Design review: a minibinder for a PIN domain protein

The target is a PIN domain nucleic acid-binding protein from the TACK group: MLHRGYKTLIGAISIITVVEWPPSLLYVPEVLYPTKEDYKTAVEWQMKLREIGNPLPAADLVIAATALNNDMTLVTLDSHFQIIGEIEPKLRLEILQF

The starting binder has 89 residues: QRRVDASEAFDEAVDEAAEIYEGDDDEELEEVAEELAEFLFGYLLRYFSARARARGRYRTVFSFSRRDAEELGERLLDELRERLRRRRQ

Predicted structure:
């Protein structure tokens, strides 16, 4: 049983990730919806990132902003999120490696 | 920022998939690629939930793009095919 113990999972996922891959909904105890503040944070980050030549996809910025503004750790496979850390050291980030 | 080794979760996912799809040939395995990505995602969530609990962290946010799912599914499929070939020898 691959999902045994699923009810004891600790974690959340952005609605954006669910839209990108709907099967993810089967595994998460909580789904987060971005706030207006998250979008404002994402815009400010993109302005800074464009200044240094490293713009990121809007979806990634909003996901990271949601994690930061909820005081959560962002866990991801995508190392591109490390670029946000260059302009926002308060973002707690864990990059998975295989 | 931290790098976290997820290779154990990956290997466990391949082992379980090998039990489930033991009789499938390469064409049949191709047809379940999305299910394989789902299996891996479930293992990653389980792994990180247990890790967060052990370290006393209250909340994490997972990010997983469709491209990530496709790439990991292909890698899982390749490893599964190799393990099933070895089992049949």
């Amino acid at each position: 049983m691959l999902h045994r113990g699923y009810k004891t999972l600790i974690g959340a996922i952005s609605i954006i990730t669910v839209v990108e891959w709907p099967p993810s909904l089967l595994y998460v105890p909580e789904v987060l919806y971005p706030t207006k503040e998250d979008y404002k944070t994402a815009v400010e980050w993109q302005m800074k990132l464009r200044e240094i030549g490293n713009p990121l996809p809007a979806a990634d910025l909003v996901i990271a902003a949601t994690a930061l503004n909820n005081d959560m750790t962002l866990v991801t496979l995508d190392s591109h999120f490390q670029i946000i850390g260059e302009i926002e050291p308060k973002l707690r980030l864990e990059i998975l490696q295989f | 920022q931290r790098r976290v080794d997820a290779s154990e979760a990956f290997d466990e996912a391949v082992d379980e998939a090998a039990e489930i799809y033991e009789g499938d040939d390469d064409e049949e395995l191709e047809e379940v690629a999305e299910e394989l990505a789902e299996f891996l995602f479930g293992y990653l969530l389980r792994y990180f939930s247990a890790r967060a609990r052990a370290r006393g962290r209250y909340r994490t946010v997972f990010s997983f793009s469709r491209r990530d799912a496709e790439e990991l599914g292909e890698r899982l499929l390749d490893e599964l095919r190799e393990r099933l070939r070895r089992r049949r020898q």

All structures and binding outcomes here are computed, not measured. At the start, the binder's first strand pairs with the target's Leu93 to Gln97, and its second runs between the target's Ala12 and Thr73 to Val75. Its helices cover the target's Trp21, Tyr27, Leu77 and Phe98. Each variant changes binder residues and is compared with the parent sequence, the best design so far.

1. Proline takes the place of Leu45, histidine of Arg51, lysine of Arg57 and valine of Thr60. Leu45 touches target Tyr27, both arginines form salt bridges with target Glu94, and Thr60 meets target Ala12 and Val75. Predicted binding is reduced. Positions 45 and 60 keep their partners, but both bridges go. That loss, or proline straining a helix, may be responsible.

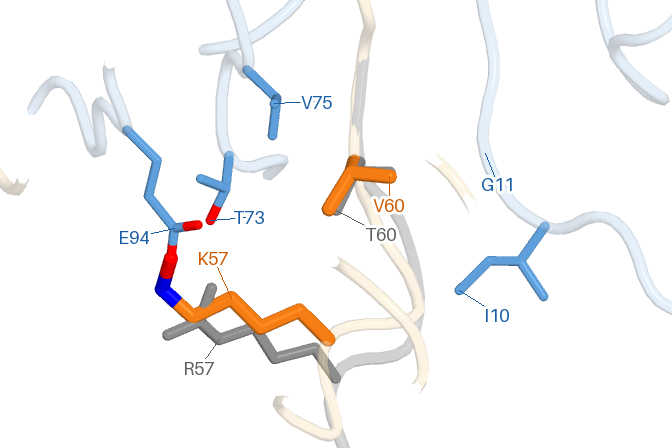
Valine for Thr60 and lysine for Arg57 near target Thr73, Val75 and Glu94, with old side chains gray, new ones orange and the target blue. Dashes in these pictures mark polar contacts in a single prediction; the description keeps to bonds found in a majority of the models.

2. This variant has lysine in place of Gln1, leucine for Phe10, proline for Glu34 and isoleucine for Phe41. On the target, the first three originals meet Leu93, Phe98 and Trp21 respectively, while Phe41 spans Trp21, Ser24 and Tyr27. By the model, it is less likely to bind. Ile41 reaches only target Trp21, and Pro34 loses the hydrogen bond to it, so a thinner hold on this aromatic patch is a plausible cause.

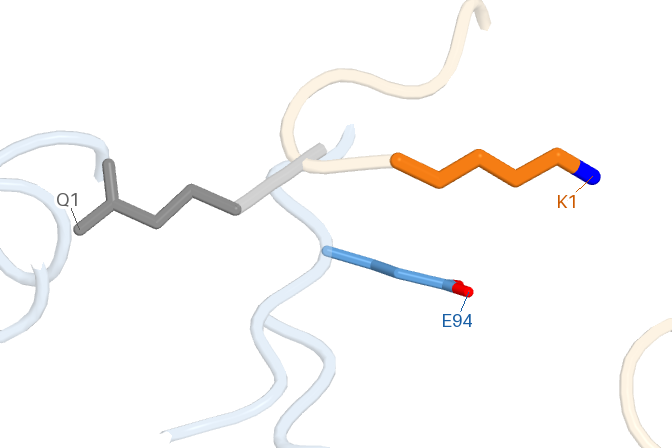
Lysine for Gln1 near target Glu94, with the old binder overlaid on the new pose.

3. Aspartate replaces Gly23, which is off the interface, and leucine replaces Val61, which rests against target Ala67, Met72 and Leu74. Predicted binding is improved, and both changes are kept. Leu61 retains the backbone pairing and gives up target Leu74 while adding Ala12, Ile13 and Thr66. The longer side chain probably fills this hydrophobic pocket better, though it is not tested alone.

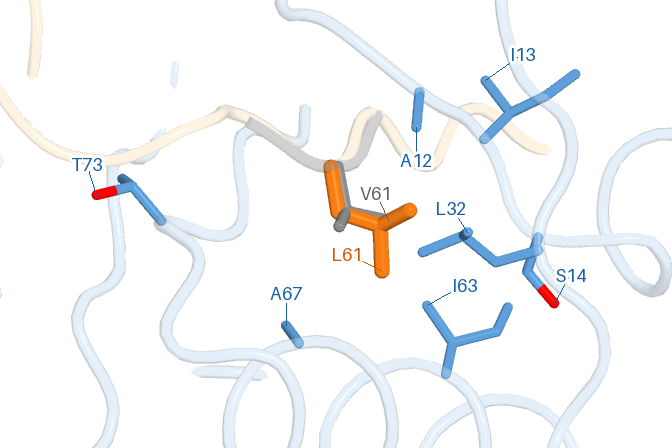
Leucine for Val61 among target Ala12, Ile13, Ile63 and Ala67.

4. Histidine stands in place of Val32, leucine of Thr60, and alanine of both Arg57 and Arg66. In this parent, positions 32 and 57 have no lasting contact, Arg66 grazes target Glu20, and Thr60 meets target Ala12 and Val75. The model finds this variant more likely to bind, and it becomes the parent. Leu60 adds target Thr73, perhaps covering the strand more fully, but the four changes share the credit.

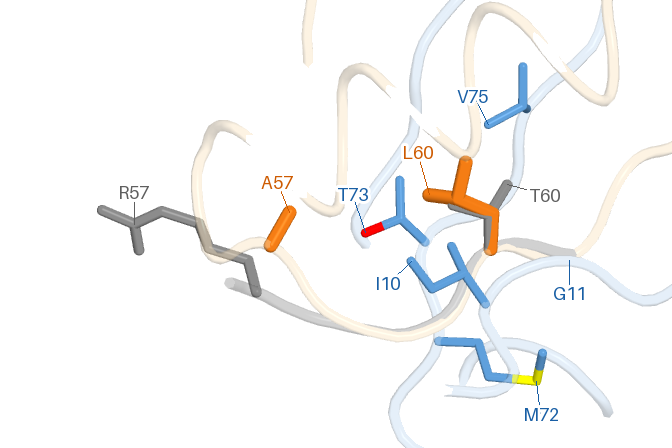
Leucine for Thr60 and alanine for Arg57, with target Met72, Thr73 and Val75.

5. Histidine goes in place of Arg3, which lies against target Gln97, and methionine in place of Gly42, which skims target Tyr27. Predicted binding improves, so both carry forward. His3 adds a hydrogen bond to target Gln82 and contact with Ile95, while Met42 settles against target Tyr27. Either could help by burying more surface.

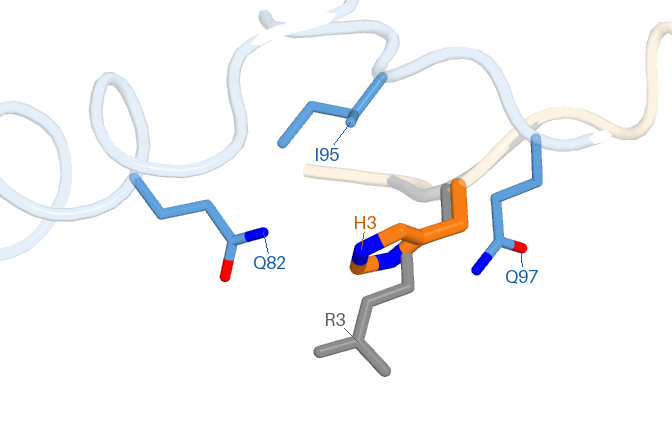
Histidine for Arg3 beside target Gln82, Ile95 and Gln97.

6. The changes are phenylalanine in place of Arg2, glutamine for Val4, tyrosine for Ala37 and histidine for Phe41. Arg2 and Val4 pair with the target's 93–97 strand, Ala37 brushes target Trp21, and Phe41 covers target Trp21, Ser24, Tyr27 and Val28. Predicted binding is greatly reduced. Backbone hydrogen bonds vanish at binder positions 2, 4 and 6, and His41 keeps only target Trp21. Weakening two anchors at once probably explains the large drop.

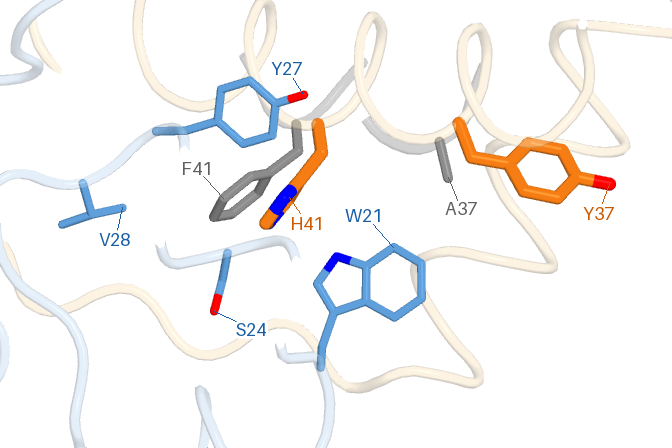
Histidine for Phe41 and tyrosine for Ala37, with target Trp21, Ser24, Tyr27 and Val28.

7. Arginine returns in place of His3 and Ala66, glycine returns for Met42, and phenylalanine replaces Leu60. On the target, His3 meets Gln82, Ile95 and Gln97, Ala66 skims Glu20 and Trp21, Met42 touches Tyr27, and Leu60 lies over Thr73 and Val75. Predicted binding is essentially unchanged, and the parent stays. Phe60 adds target Ile10 and Gly11, and binder Arg2 bridges to target Glu94, possibly offsetting lost contact with target Tyr27.

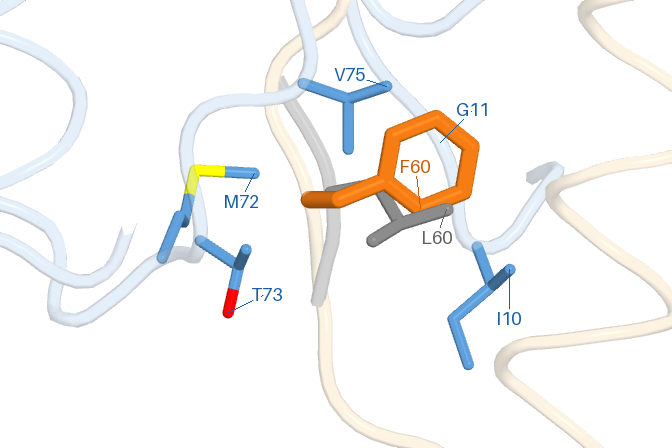
Phenylalanine for Leu60 beside target Ile10, Gly11, Thr73 and Val75.

8. Alanine takes the place of Glu16, aspartate of Arg53, valine of Leu60 and arginine of Leu61. Glu16 has no partner, Arg53 touches target Ile10, and the leucines grip the target's central strands and pocket. This variant is far less likely to bind, by the model, which cannot place it reliably. With no contacts to read, the leading suspect is Arg61, a charge where the pocket is hydrophobic.

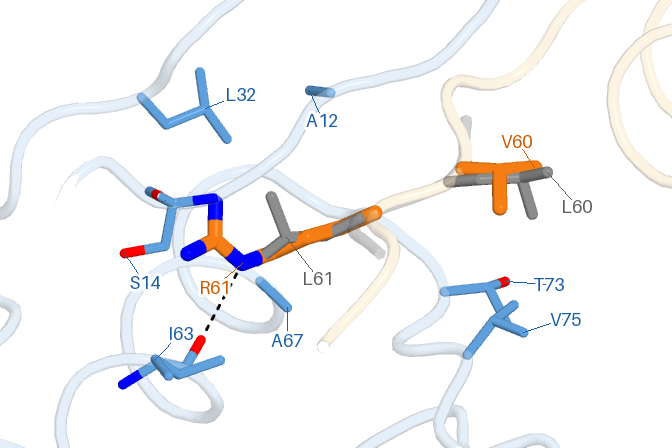
Arginine for Leu61 and valine for Leu60, with target Ala12, Ile63, Ala67 and Val75.

9. Tyrosine replaces Ala6, whose backbone bonds to target Gln97, and phenylalanine replaces Glu38, which touches target Trp21 and Pro23 and hydrogen-bonds to Tyr27. Predicted binding falls steeply. Tyr6 gains target Leu96 and Phe98. Phe38 keeps its neighbors but loses the hydrogen bond, and binder Phe10 and Phe41 both shed contacts. The new rings may be displacing existing ones.

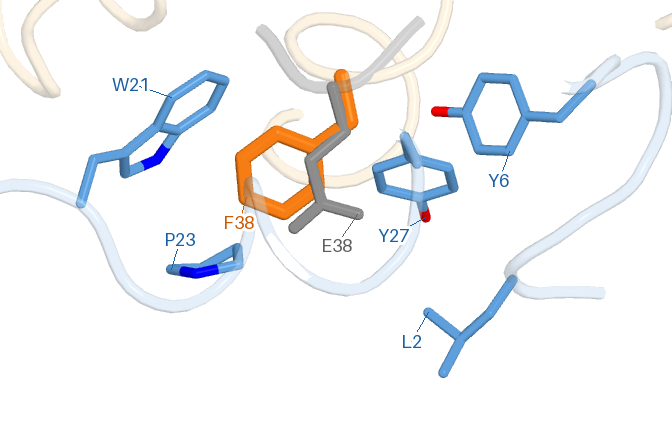
Phenylalanine for Glu38 near target Trp21, Pro23 and Tyr27.

10. Here lysine is in place of Arg67, which has no partner, and glutamine is in place of Leu72, which touches target Leu77 and Phe98. The model sees little difference in binding, and neither is kept. Gln72 retains only target Phe98, suggesting that this position's contact with Leu77 is dispensable.

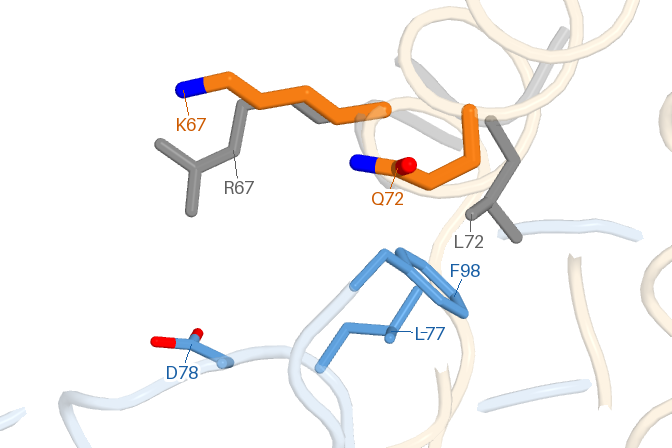
Glutamine for Leu72 and lysine for Arg67, with target Leu77, Asp78 and Phe98.

11. Tryptophan replaces Ala6, glutamine replaces both Glu34 and Tyr43, and tyrosine replaces Leu45. Ala6 bonds to target Gln97, Glu34 grazes target Trp21 and Pro23, Tyr43 makes no lasting contact, and Leu45 meets target Tyr27 and Val28. Predicted binding holds level, leaving the parent in place. Trp6 reaches target Leu96 and Phe98, and Tyr45 shifts to target Gly11, Val28 and Pro29. Position 6 can apparently take a large ring, which points toward Phe38 as the problem in variant 9.

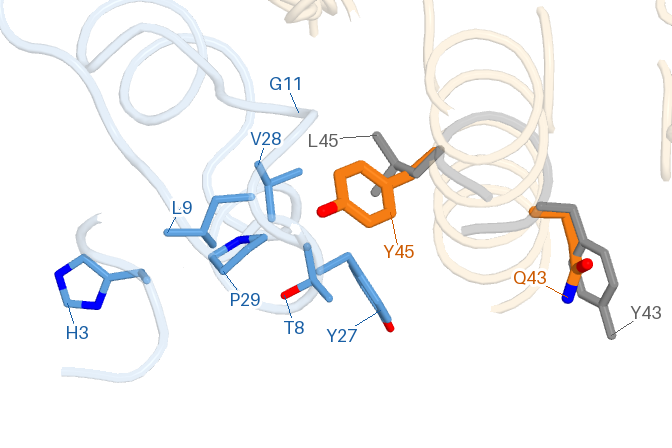
Tyrosine for Leu45 and glutamine for Tyr43, with target Gly11, Tyr27, Val28 and Pro29.

12. Glutamate goes in place of Phe39, asparagine of Arg53 and glutamine of Asp68. Phe39 has no steady partner in this parent, while Arg53 touches target Ile10 and Asp68 target Leu77. Binding is predicted to improve, and all three are adopted. Glu39 reaches target Tyr27, binder Met42 gains target Trp21, and binder Arg46 takes over target Ile10 from position 53. Gln68 keeps its contact and removes a negative charge near target Asp78, which may also help.

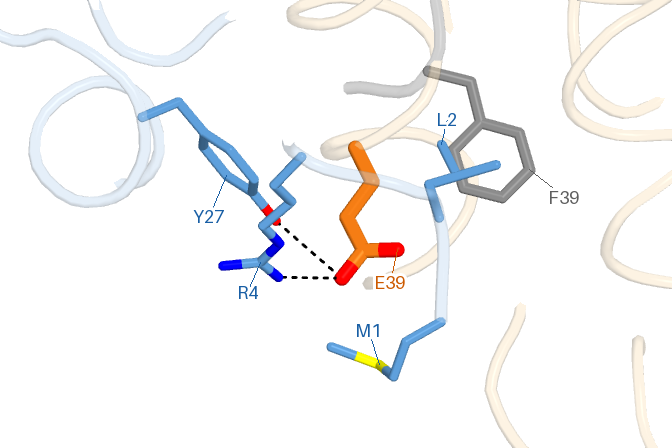
Glutamate for Phe39 near target Leu2, Arg4 and Tyr27.

13. Asparagine replaces Glu38, which lies against target Trp21 and Pro23, and leucine replaces Ala52, which has no partner. The variant is less likely to bind, by the model. Leu52 gains target Val75 and Glu94, but Asn38 loses target Pro23. The shorter side chain may fit less well, or the leucine may crowd the interface.

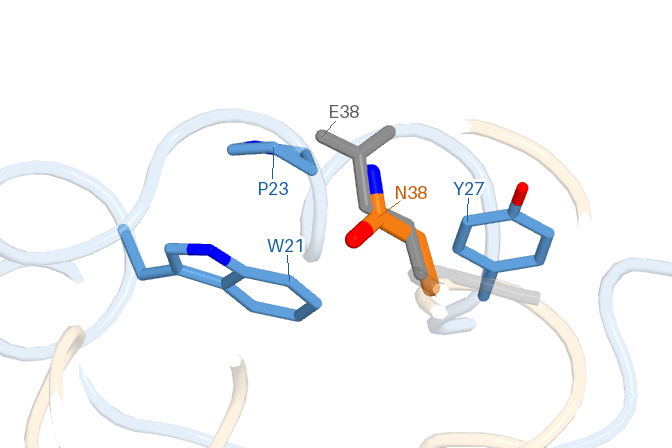
Asparagine for Glu38 beside target Trp21, Pro23 and Tyr27.

14. Serine takes the place of Glu35 and Leu45, aspartate of Glu38 and glutamine of Ala69. Glu35 has no partner, Leu45 skims target Leu96, Glu38 meets target Trp21 and Pro23, and Ala69 touches target Trp21. A large reduction in predicted binding follows. Asp38 switches to target Tyr27, and binder Met42 loses target Trp21. Gln69 still touches that tryptophan but may crowd it, and the serines may weaken their helix.

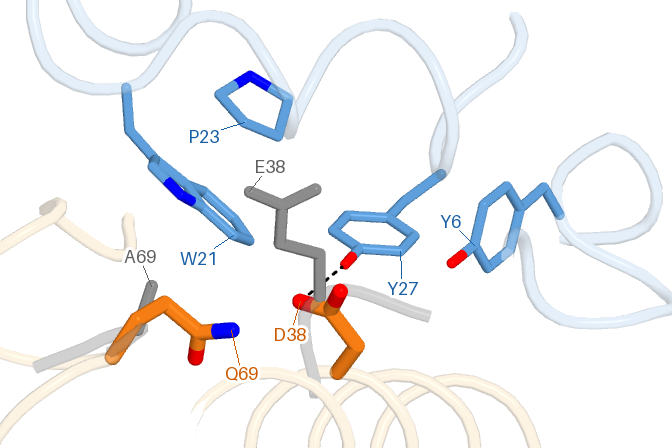
Aspartate for Glu38 and glutamine for Ala69 around target Trp21, Pro23 and Tyr27.

15. Asparagine stands in place of Arg46, which touches target Ile10, and threonine in place of Ser63, which bonds to target Val75 and Thr76. Predicted binding is about the same, and the parent is retained. Asn46 bonds to the backbone of target Ile10, while Thr63 bonds to target Thr17 and nestles among Ile63, Leu74, Thr76 and Phe81. These extra contacts bring no evident benefit.

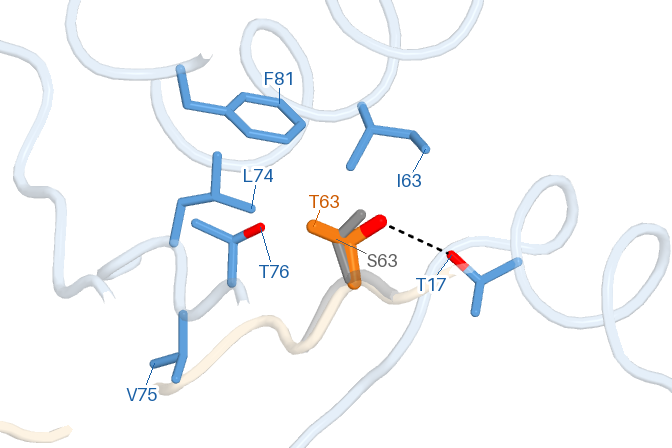
Threonine for Ser63 among target Thr17, Ile63, Leu74 and Phe81.

16. Arginine replaces His3 and Ala66, and phenylalanine replaces Tyr21 and Leu60. On the target, His3 touches Ile95 and Gln97, Ala66 now bonds to Glu20 and touches Trp21, Tyr21 meets Leu2, and Leu60 covers Thr73 and Val75. Predicted binding is sharply reduced. Both phenylalanines keep the old contacts, but Arg66 loses target Glu20 and binder Arg55 loses its bridge to target Glu94. Three of these changes were tolerated in variant 7, so Phe21 or the different background may matter; the contacts do not settle it.

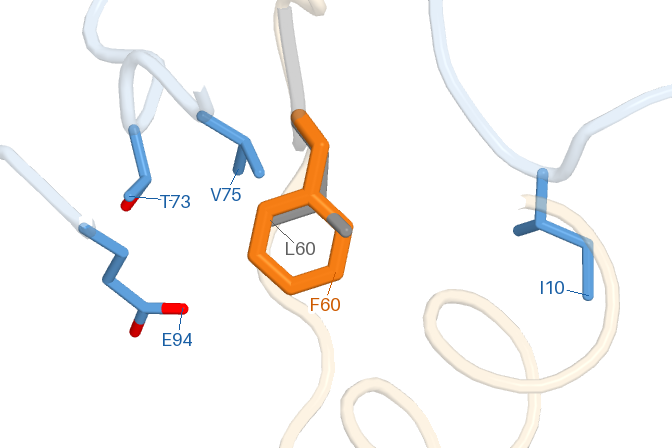
Phenylalanine for Leu60 with target Ile10, Thr73 and Val75.

The best design is variant 12, which also carries the changes from variants 3, 4 and 5. Its predicted binding is greatly improved over the start, with a confidently modelled interface: QRHVDASEAFDEAVDEAAEIYEDDDDEELEEHAEELAEELFMYLLRYFSARANARGAYRLLFSFSARQAEELGERLLDELRERLRRRRQ

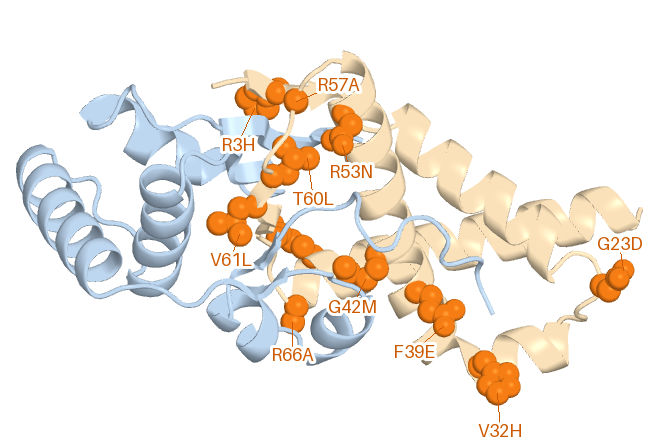
The final complex, with the target pale blue, the binder pale orange and side chains that differ from the start as orange spheres.

The predictions favor a binder that preserves both strand pairings: positions 2, 4 and 6 along the target's Leu93 to Gln97, and positions 59 to 63 between the target's Ala12 and Thr73 to Val75. They favor leucine at 61 for the hydrophobic pocket and leucine at 60 over the neighboring strand. Around target Trp21 and Tyr27, the preferred binder set is Glu38, Glu39, Phe41 and Met42, with small alanines at 66 and 69, although glycine at 42 and arginine at 66 are tolerated in one background. Binder Phe10 and Leu44 cover target Phe98, and arginines pair with target Glu94.

The model's results argue against a charge at 61, proline in the long interface helix, disruption of the first strand, and replacement of Glu38 or Phe41. Every variant combines changes, so these preferences are inferences, and added contacts alone do not ensure better predicted binding.